Mutating a nanobody against a ubiquitin-like protease family protein from Saponaria officinalis

The starting design is a nanobody (VHH) of 116 residues, modelled against a ubiquitin-like protease family profile domain-containing protein from Saponaria officinalis. All structures and binding outcomes described here come from computation, not from experiment.

Target sequence: MFRYEWLNISILQGWGSFLYHYGATLEVNGMVGYLCPERLSSYLHDARAMQKYVADALKIHENKRYVMGAFFENNHWMLVVFCLEDYYACILDSLQAEKKEMKIIEELKLSWILNCVQCGKRHLTRKNELECKIIKCPQQPRSYECGYYVMKWMYDITVNYSKRKDSLENCVSGSNMTAQDMDQARELCSKFCKDNLQCG

Starting nanobody: QVQLVESGGGLVQPRGSLRLSCAASGFTSSTPINSWYRQAPGKEREMVSTIRRFTGRKNYSDSVKGRFTISRDNAKNTVYLHMNSLKPEDTAVYYCNAESRSSSPWGQGTQVTVSS

Residues are numbered sequentially along each chain, not by an antibody scheme. The binder's CDR2 lies against an acidic target loop: R52 and R57 form salt bridges with target D86, while F54 rests on target M31, K64, R65 and E85. In CDR1, P32 touches target N63. In CDR3, R101 lies along target E62, Y87 and W112 and hydrogen-bonds to N115 on a target helix. Each round mutates the parent sequence, meaning the best design so far, and is compared with it.

Round 1. With R52K, the binder is predicted to bind the target more tightly. Lysine keeps the arginine's salt bridge to target D86 and its packing on E85, and adds a hydrogen bond to the E85 backbone. Binder T55, S100 and R101 also gain hydrogen bonds. The smaller charged group may fit this acidic loop more closely, and R52K enters the parent sequence.

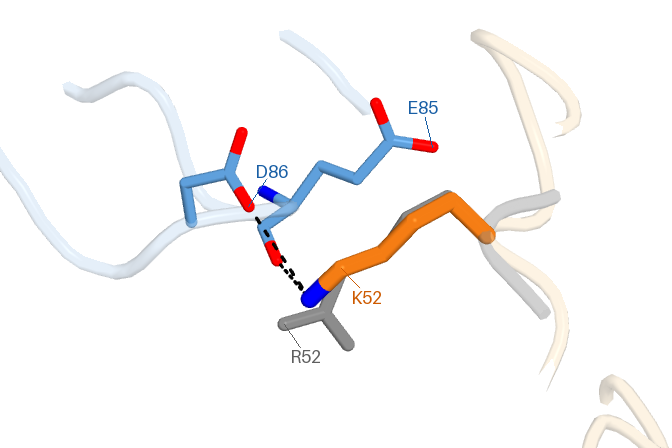
R52K beside target E85 and D86, with the old side chain in gray, the new one in orange and target residues in blue. Here and below, any dashes link polar atoms that lie close in one sampled model; a bond that most other predictions lack is treated as absent in the text.

Round 2. From what the model says, R101T likely has little effect on binding. The arginine lies against target Y87, W112, C116 and C119 and hydrogen-bonds to N115 and the W112 backbone. Threonine instead bonds to target N63 in a shifted pose, where binder S102 touches C119. The rearrangement may compensate, though the contacts do not readily explain so even a trade. The parent sequence keeps R101.

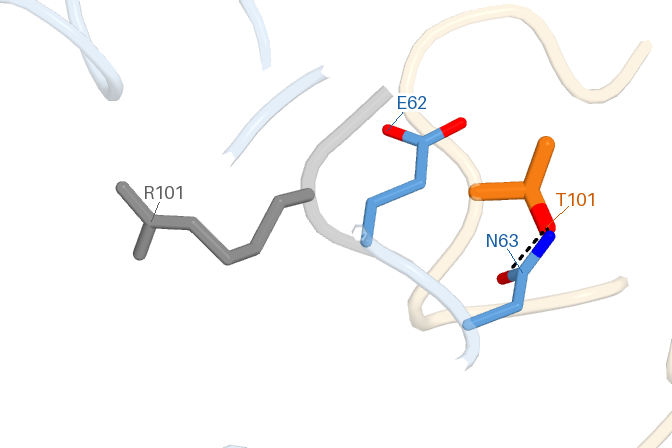
R101T near target E62 and N63, with the old binder laid onto the new pose.

Round 3. With P32R/N34M, the binder's predicted hold on the target tightens. The proline only rests on target N63, whereas arginine packs on target E85 and Y87 and hydrogen-bonds to Y87 and the E85 backbone. Binder S30, K52 and R53 give up hydrogen bonds, and position 34 has no steady target contact before or after. A long, positive hydrogen-bond donor plausibly suits this acidic edge, but the two mutations are not tested separately. Both are carried forward.

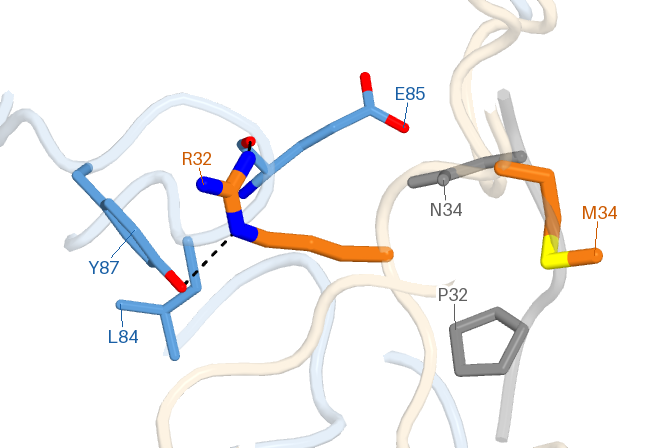
P32R/N34M with target L84, E85 and Y87, the old binder laid onto the new pose.

Round 4. The computed result for S29L/F54V is much weaker binding to the target. In the parent sequence, S29 only grazes target N63, while the F54 ring spreads across target M31, K64, R65 and E85. The variant has no reliable pose, so its contacts cannot be read. Valine may be too short to cover that patch, although S29L could contribute. Neither mutation is kept.

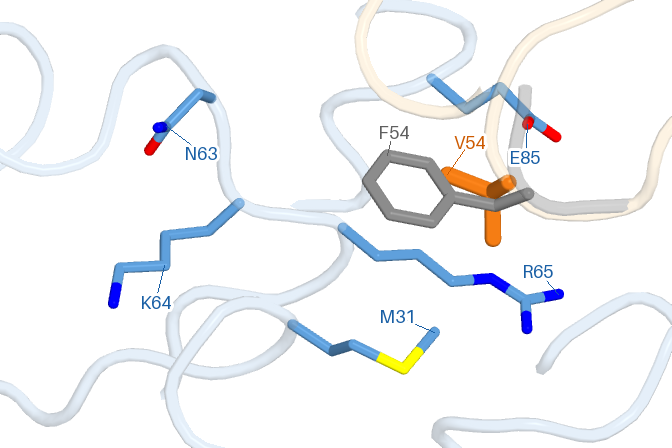
F54V among target M31, N63, K64, R65 and E85, with the variant laid onto the earlier pose.

Round 5. Against the target, the F27M/F54G variant is predicted to perform far worse than the parent sequence. Again the model cannot place the binder with confidence. Binder F27 only brushes target N63, so suspicion falls on position 54, where glycine removes the ring and makes the backbone more flexible. The pair is discarded.

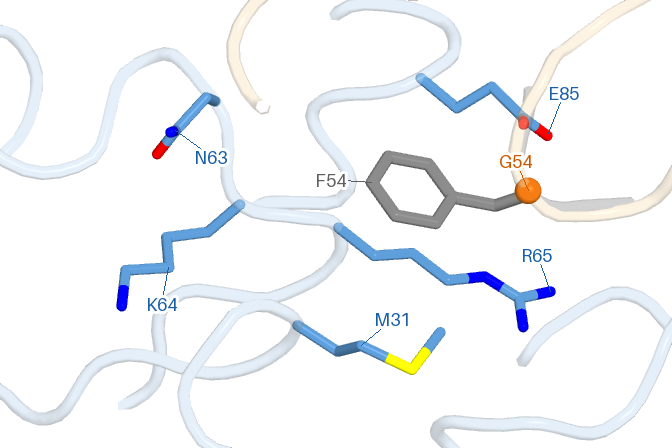
F54G among target M31, N63, K64, R65 and E85, with the variant laid onto the earlier pose.

Round 6. With T31P/S100N, the binder appears in the model to bind more tightly. Binder position 31 has no steady target contact as either residue. S100 skims target Y87, N100 skims both N63 and Y87, and binder S102 loses its touch on target C119. These contacts do not explain the gain. Proline restricts backbone motion and might steady CDR1 beside R32, but that is conjecture. Both mutations join the parent sequence.

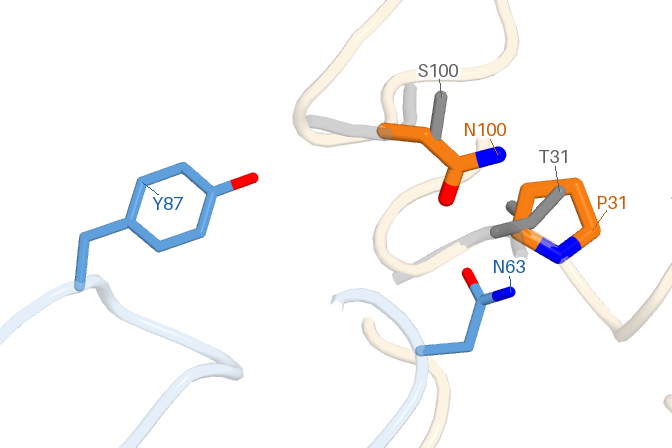
T31P/S100N with target N63 and Y87.

Round 7. According to the model, S29N/T55D likely diminishes binding. Binder S29 now hydrogen-bonds to target N63, and asparagine keeps only the packing. T55 packs on target E85 and K165 and bonds to E85 through both side chain and backbone. Aspartate loses the side-chain bond and puts a negative charge close to target E85 and D86. Repulsion is a reasonable explanation, though either mutation could be costly. The parent sequence stands.

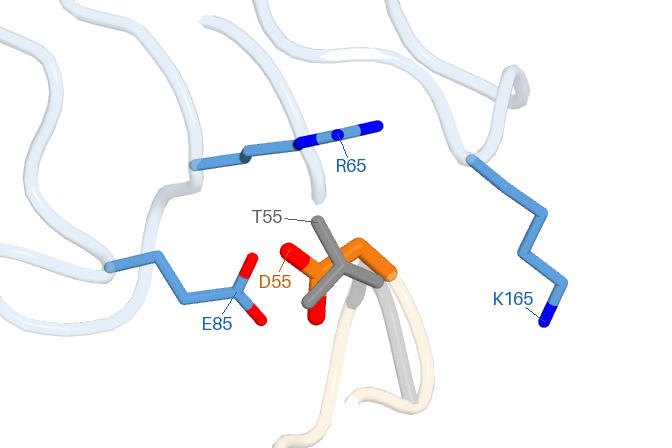
T55D with target R65, E85 and K165.

Round 8. With R32K/T55A, the predicted hold on the target loosens sharply, and no dependable pose emerges. Lysine preserves the charge but lacks the flat, branched group with which arginine can bridge target Y87 and the E85 backbone. Alanine lacks the threonine hydroxyl that bonds to target E85. Weakening both contacts with the same loop may be too much, and the pair is dropped.

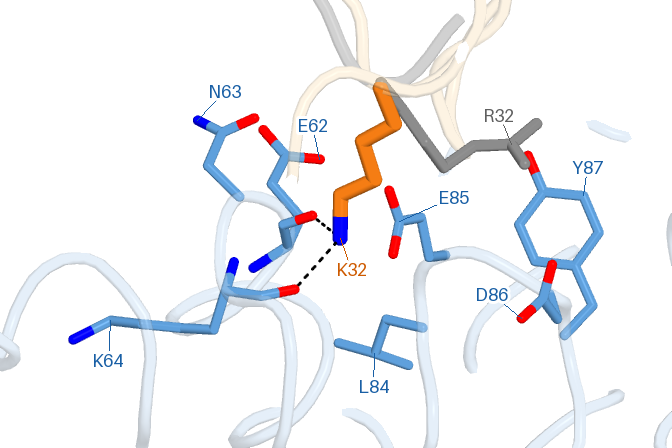
R32K with target E62, N63, K64, L84, E85, D86 and Y87.

Round 9. For R32V/R101W, the computation gives much weaker binding. Valine touches target D86 and Y87 but cannot make the side-chain hydrogen bonds of R32. Tryptophan packs on target Y87, W112 and K121, giving up the R101 contacts with E62, N115, C116 and C119. The pose shifts, and binder T55 loses its side-chain bond to target E85. Nonpolar packing seems a poor substitute for these two arginines, and both stay.

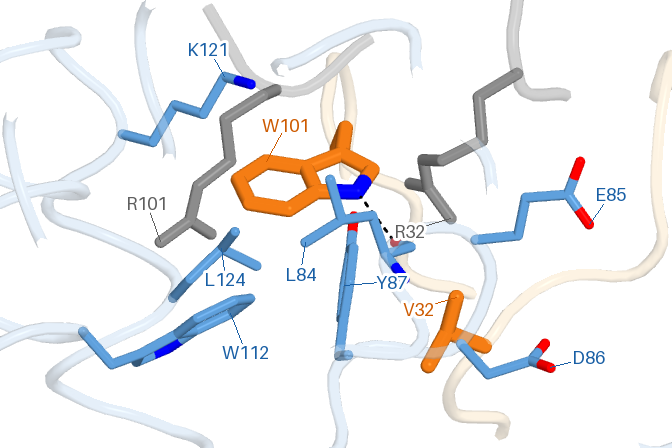
R32V/R101W with target L84, E85, D86, Y87, W112, K121 and L124.

Round 10. The R101I variant is predicted to fare far worse against the target than the parent sequence. Isoleucine still packs on target E62, Y87 and W112, adds L84, and bonds through its backbone to H123 and R126, but it loses N115, C116 and C119. Binder R32 also trades the target E85 backbone for those of E62 and L84. This single mutation suggests that, in the current parent, R101 both reaches the helix and helps keep R32 in place. It is not adopted.

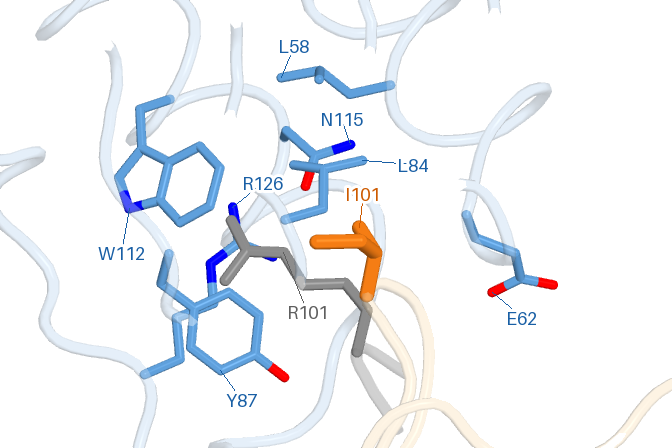
R101I with target L58, E62, L84, Y87, W112, N115 and R126.

Round 11. With R32W/T55I, the binder is expected to bind far less tightly. Tryptophan packs on target E62, L84 and E85 and bonds to the E62 backbone, leaving Y87 behind. Isoleucine keeps target K165 but loses the threonine's contacts with E85, and binder R101 comes away from target E62 and Y87. Bulkier, more hydrophobic residues seem to disrupt the polar network here. The parent sequence is unchanged.

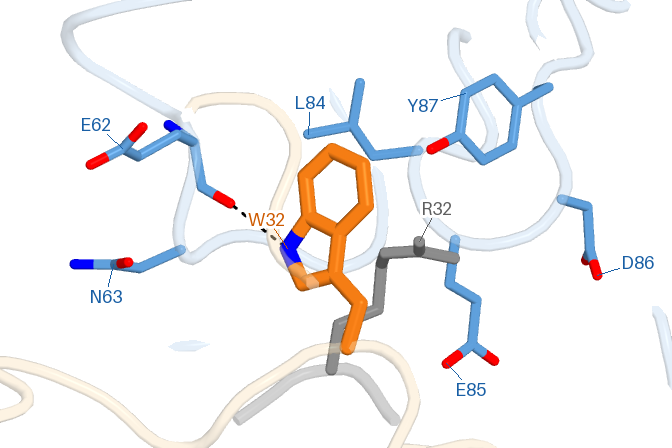
R32W with target E62, N63, L84, E85, D86 and Y87.

Round 12. The model indicates that N100R/R101H likely diminishes binding greatly. Where N100 made only glancing contact, R100 packs on target Y87 and W112, while H101 leaves those residues to hydrogen-bond with target E62 and N63. The pose shifts, and binder R32 loses Y87 and the E85 backbone. An arginine one position earlier apparently cannot stand in for R101, and neither mutation is retained.

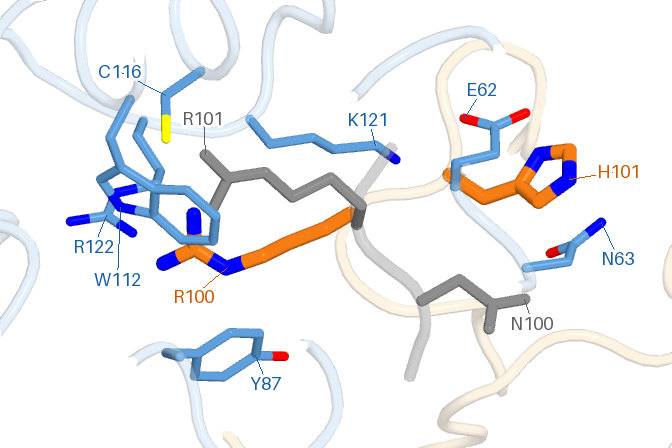
N100R/R101H with target E62, N63, Y87, W112, C116, K121 and R122.

Round 13. With T28I/R101N, the modelled hold on the target loosens greatly. Isoleucine loses the hydrogen bond from binder T28 to target N63. Asparagine touches target E62 and bonds to the L58 backbone, but gives up the arginine's contacts with Y87, W112 and N115. Binder R32 again leaves target E85, echoing round 10, although T28I may add to the cost. The pair is set aside.

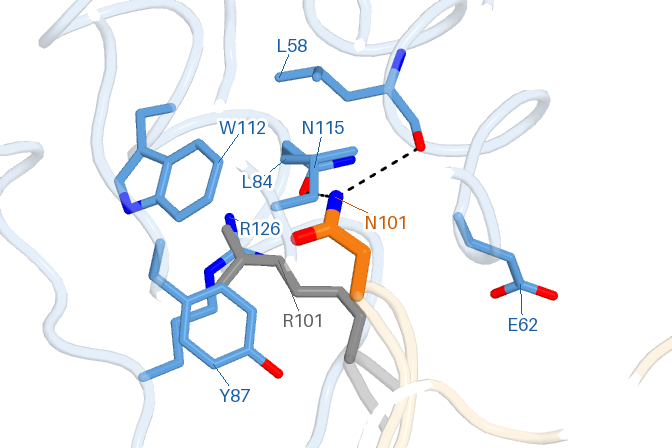
R101N with target L58, E62, L84, Y87, W112, N115 and R126.

Round 14. Computed binding for S29A/R101L is much weaker. Alanine still touches target N63 but has no hydroxyl to bond with it. Leucine packs on target L58, E62, Y87 and R126, missing W112 and N115, and binder R32 swaps the target E85 backbone for that of L84. The resemblance to R101I suggests that a hydrophobic chain alone cannot do the arginine's job. The parent sequence remains in place.

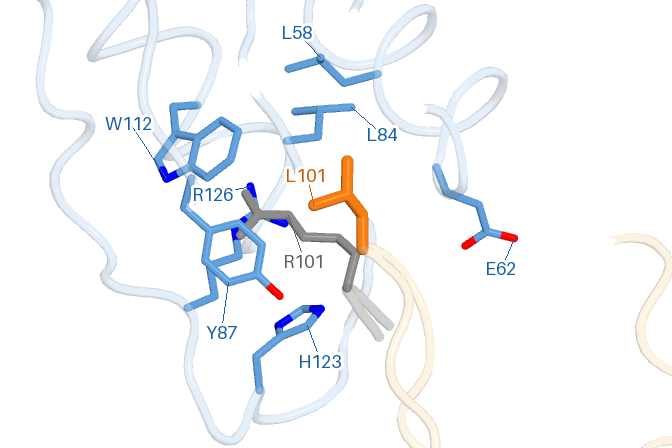
R101L with target L58, E62, L84, Y87, W112, H123 and R126.

Round 15. Against the target, the S29N/F54Y variant performs worse than the parent sequence in the prediction. Tyrosine preserves the phenylalanine's packing and adds a hydrogen bond to the target N63 backbone, but binder R53 loses its own bond there. N29 makes only faint contact with N63, in place of the serine's hydrogen bond. Since S29N also features in round 7, the decline cannot be pinned on tyrosine. Neither is carried forward.

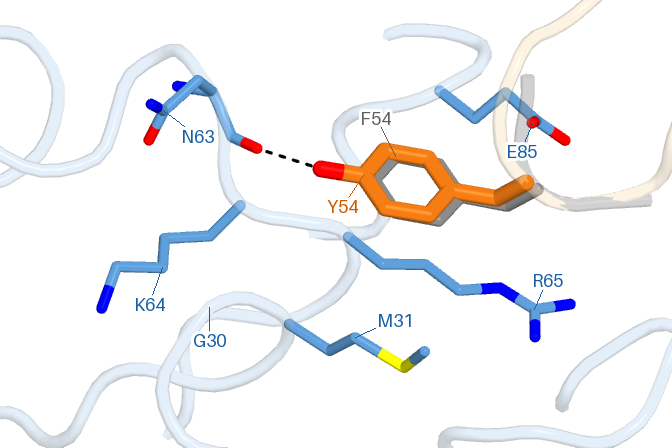
F54Y with target G30, M31, N63, K64, R65 and E85.

Round 16. With F54W/R101D, the binder is predicted to bind much less tightly. Tryptophan covers most of the F54 patch, exchanging target K64 for G30 and bonding to the N63 backbone. Aspartate forms a salt bridge with target R126, but sits close to the like-charged E62 and abandons Y87, W112 and N115. The pose shifts. Charge reversal is a plausible cause, though the larger ring may share responsibility, and both mutations are dropped.

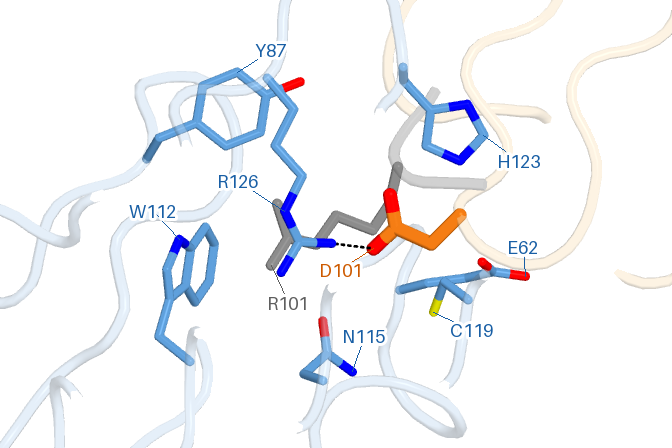
R101D with target E62, Y87, W112, N115, C119, H123 and R126.

Round 17. Going by the model, K52Q/R53Y likely weakens binding severely, and the binder has no trustworthy placement. Neutral glutamine cannot make the K52 salt bridge with target D86, and tyrosine replaces the arginine that bonds to the target N63 backbone. Removing two positive charges near an acidic loop could account for this. The parent sequence keeps both.

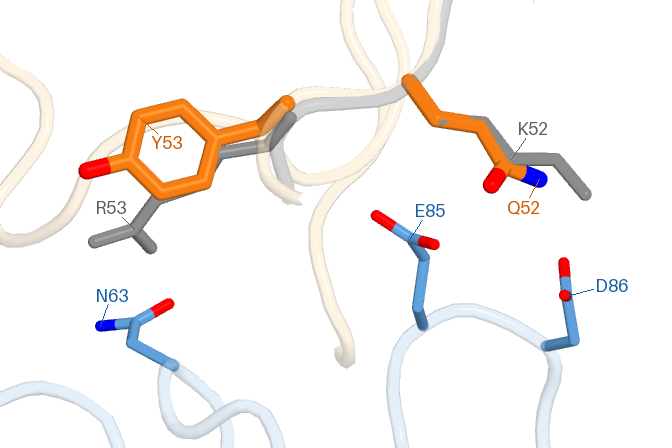
K52Q/R53Y with target N63, E85 and D86, the variant laid onto the earlier pose.

Round 18. With F54Q/R101Y, the predicted hold on the target loosens drastically, and the pose is too uncertain to interpret. Glutamine removes the ring lying over target M31, K64 and R65, while tyrosine replaces the flexible, charged chain running from target E62 to N115. Either could be responsible, and neither is kept.

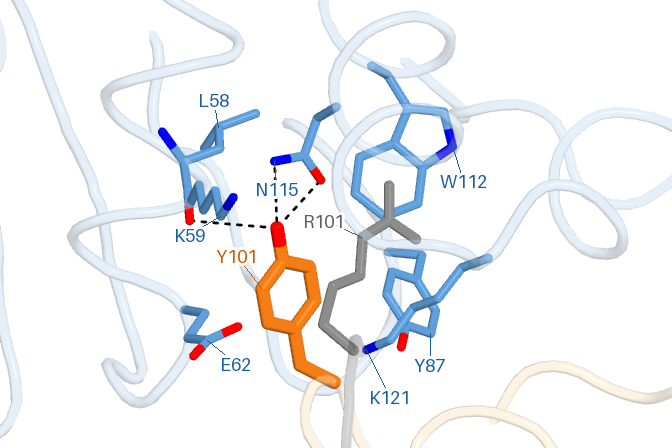
R101Y with target L58, K59, E62, Y87, W112, N115 and K121.

The best design overall comes from round 6 and carries T31P/P32R/N34M/R52K/S100N. It is predicted to bind far better than the starting design, with a confidently modelled interface.

Final nanobody: QVQLVESGGGLVQPRGSLRLSCAASGFTSSPRIMSWYRQAPGKEREMVSTIKRFTGRKNYSDSVKGRFTISRDNAKNTVYLHMNSLKPEDTAVYYCNAENRSSSPWGQGTQVTVSS

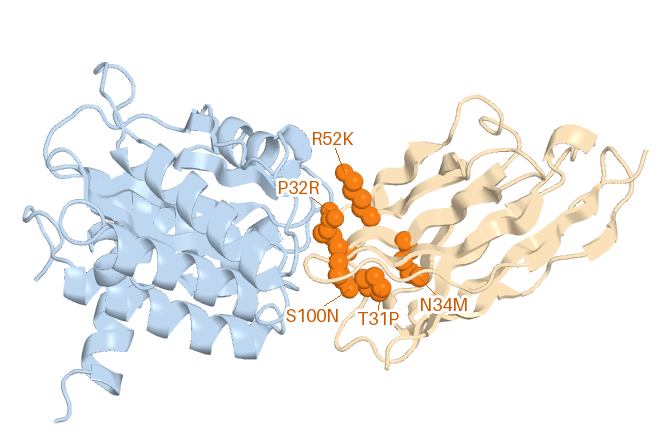
The whole final complex, with the target in pale blue, the binder in pale orange and side chains that differ from the start as orange spheres.

The predictions favor positive and hydrogen-bonding side chains around target E85, D86 and Y87: lysine at binder position 52 for the salt bridge, arginine at 32 to link E85 with Y87, and threonine at 55 to bond with E85. At 54 they favor an aromatic ring over target M31, K64 and R65, with phenylalanine the best supported. At 101 they favor arginine, long enough to lie along target Y87 and W112 and polar enough to bond with N115. Only threonine matches it, on an earlier parent and in a shifted pose. Binder T28, S29 and R53 supply hydrogen bonds around target N63, while P31, M34 and N100 come with gains that their contacts leave unexplained.

The predictions disfavor acidic residues near target E62, E85 and D86, loss of the ring at 54, hydrophobic replacements at 32, 55 and 101, and removal of the positive charges at 52 and 53. Most of this evidence comes from paired mutations, so the firmest single lessons are the predicted gain from R52K and the large predicted loss from R101I.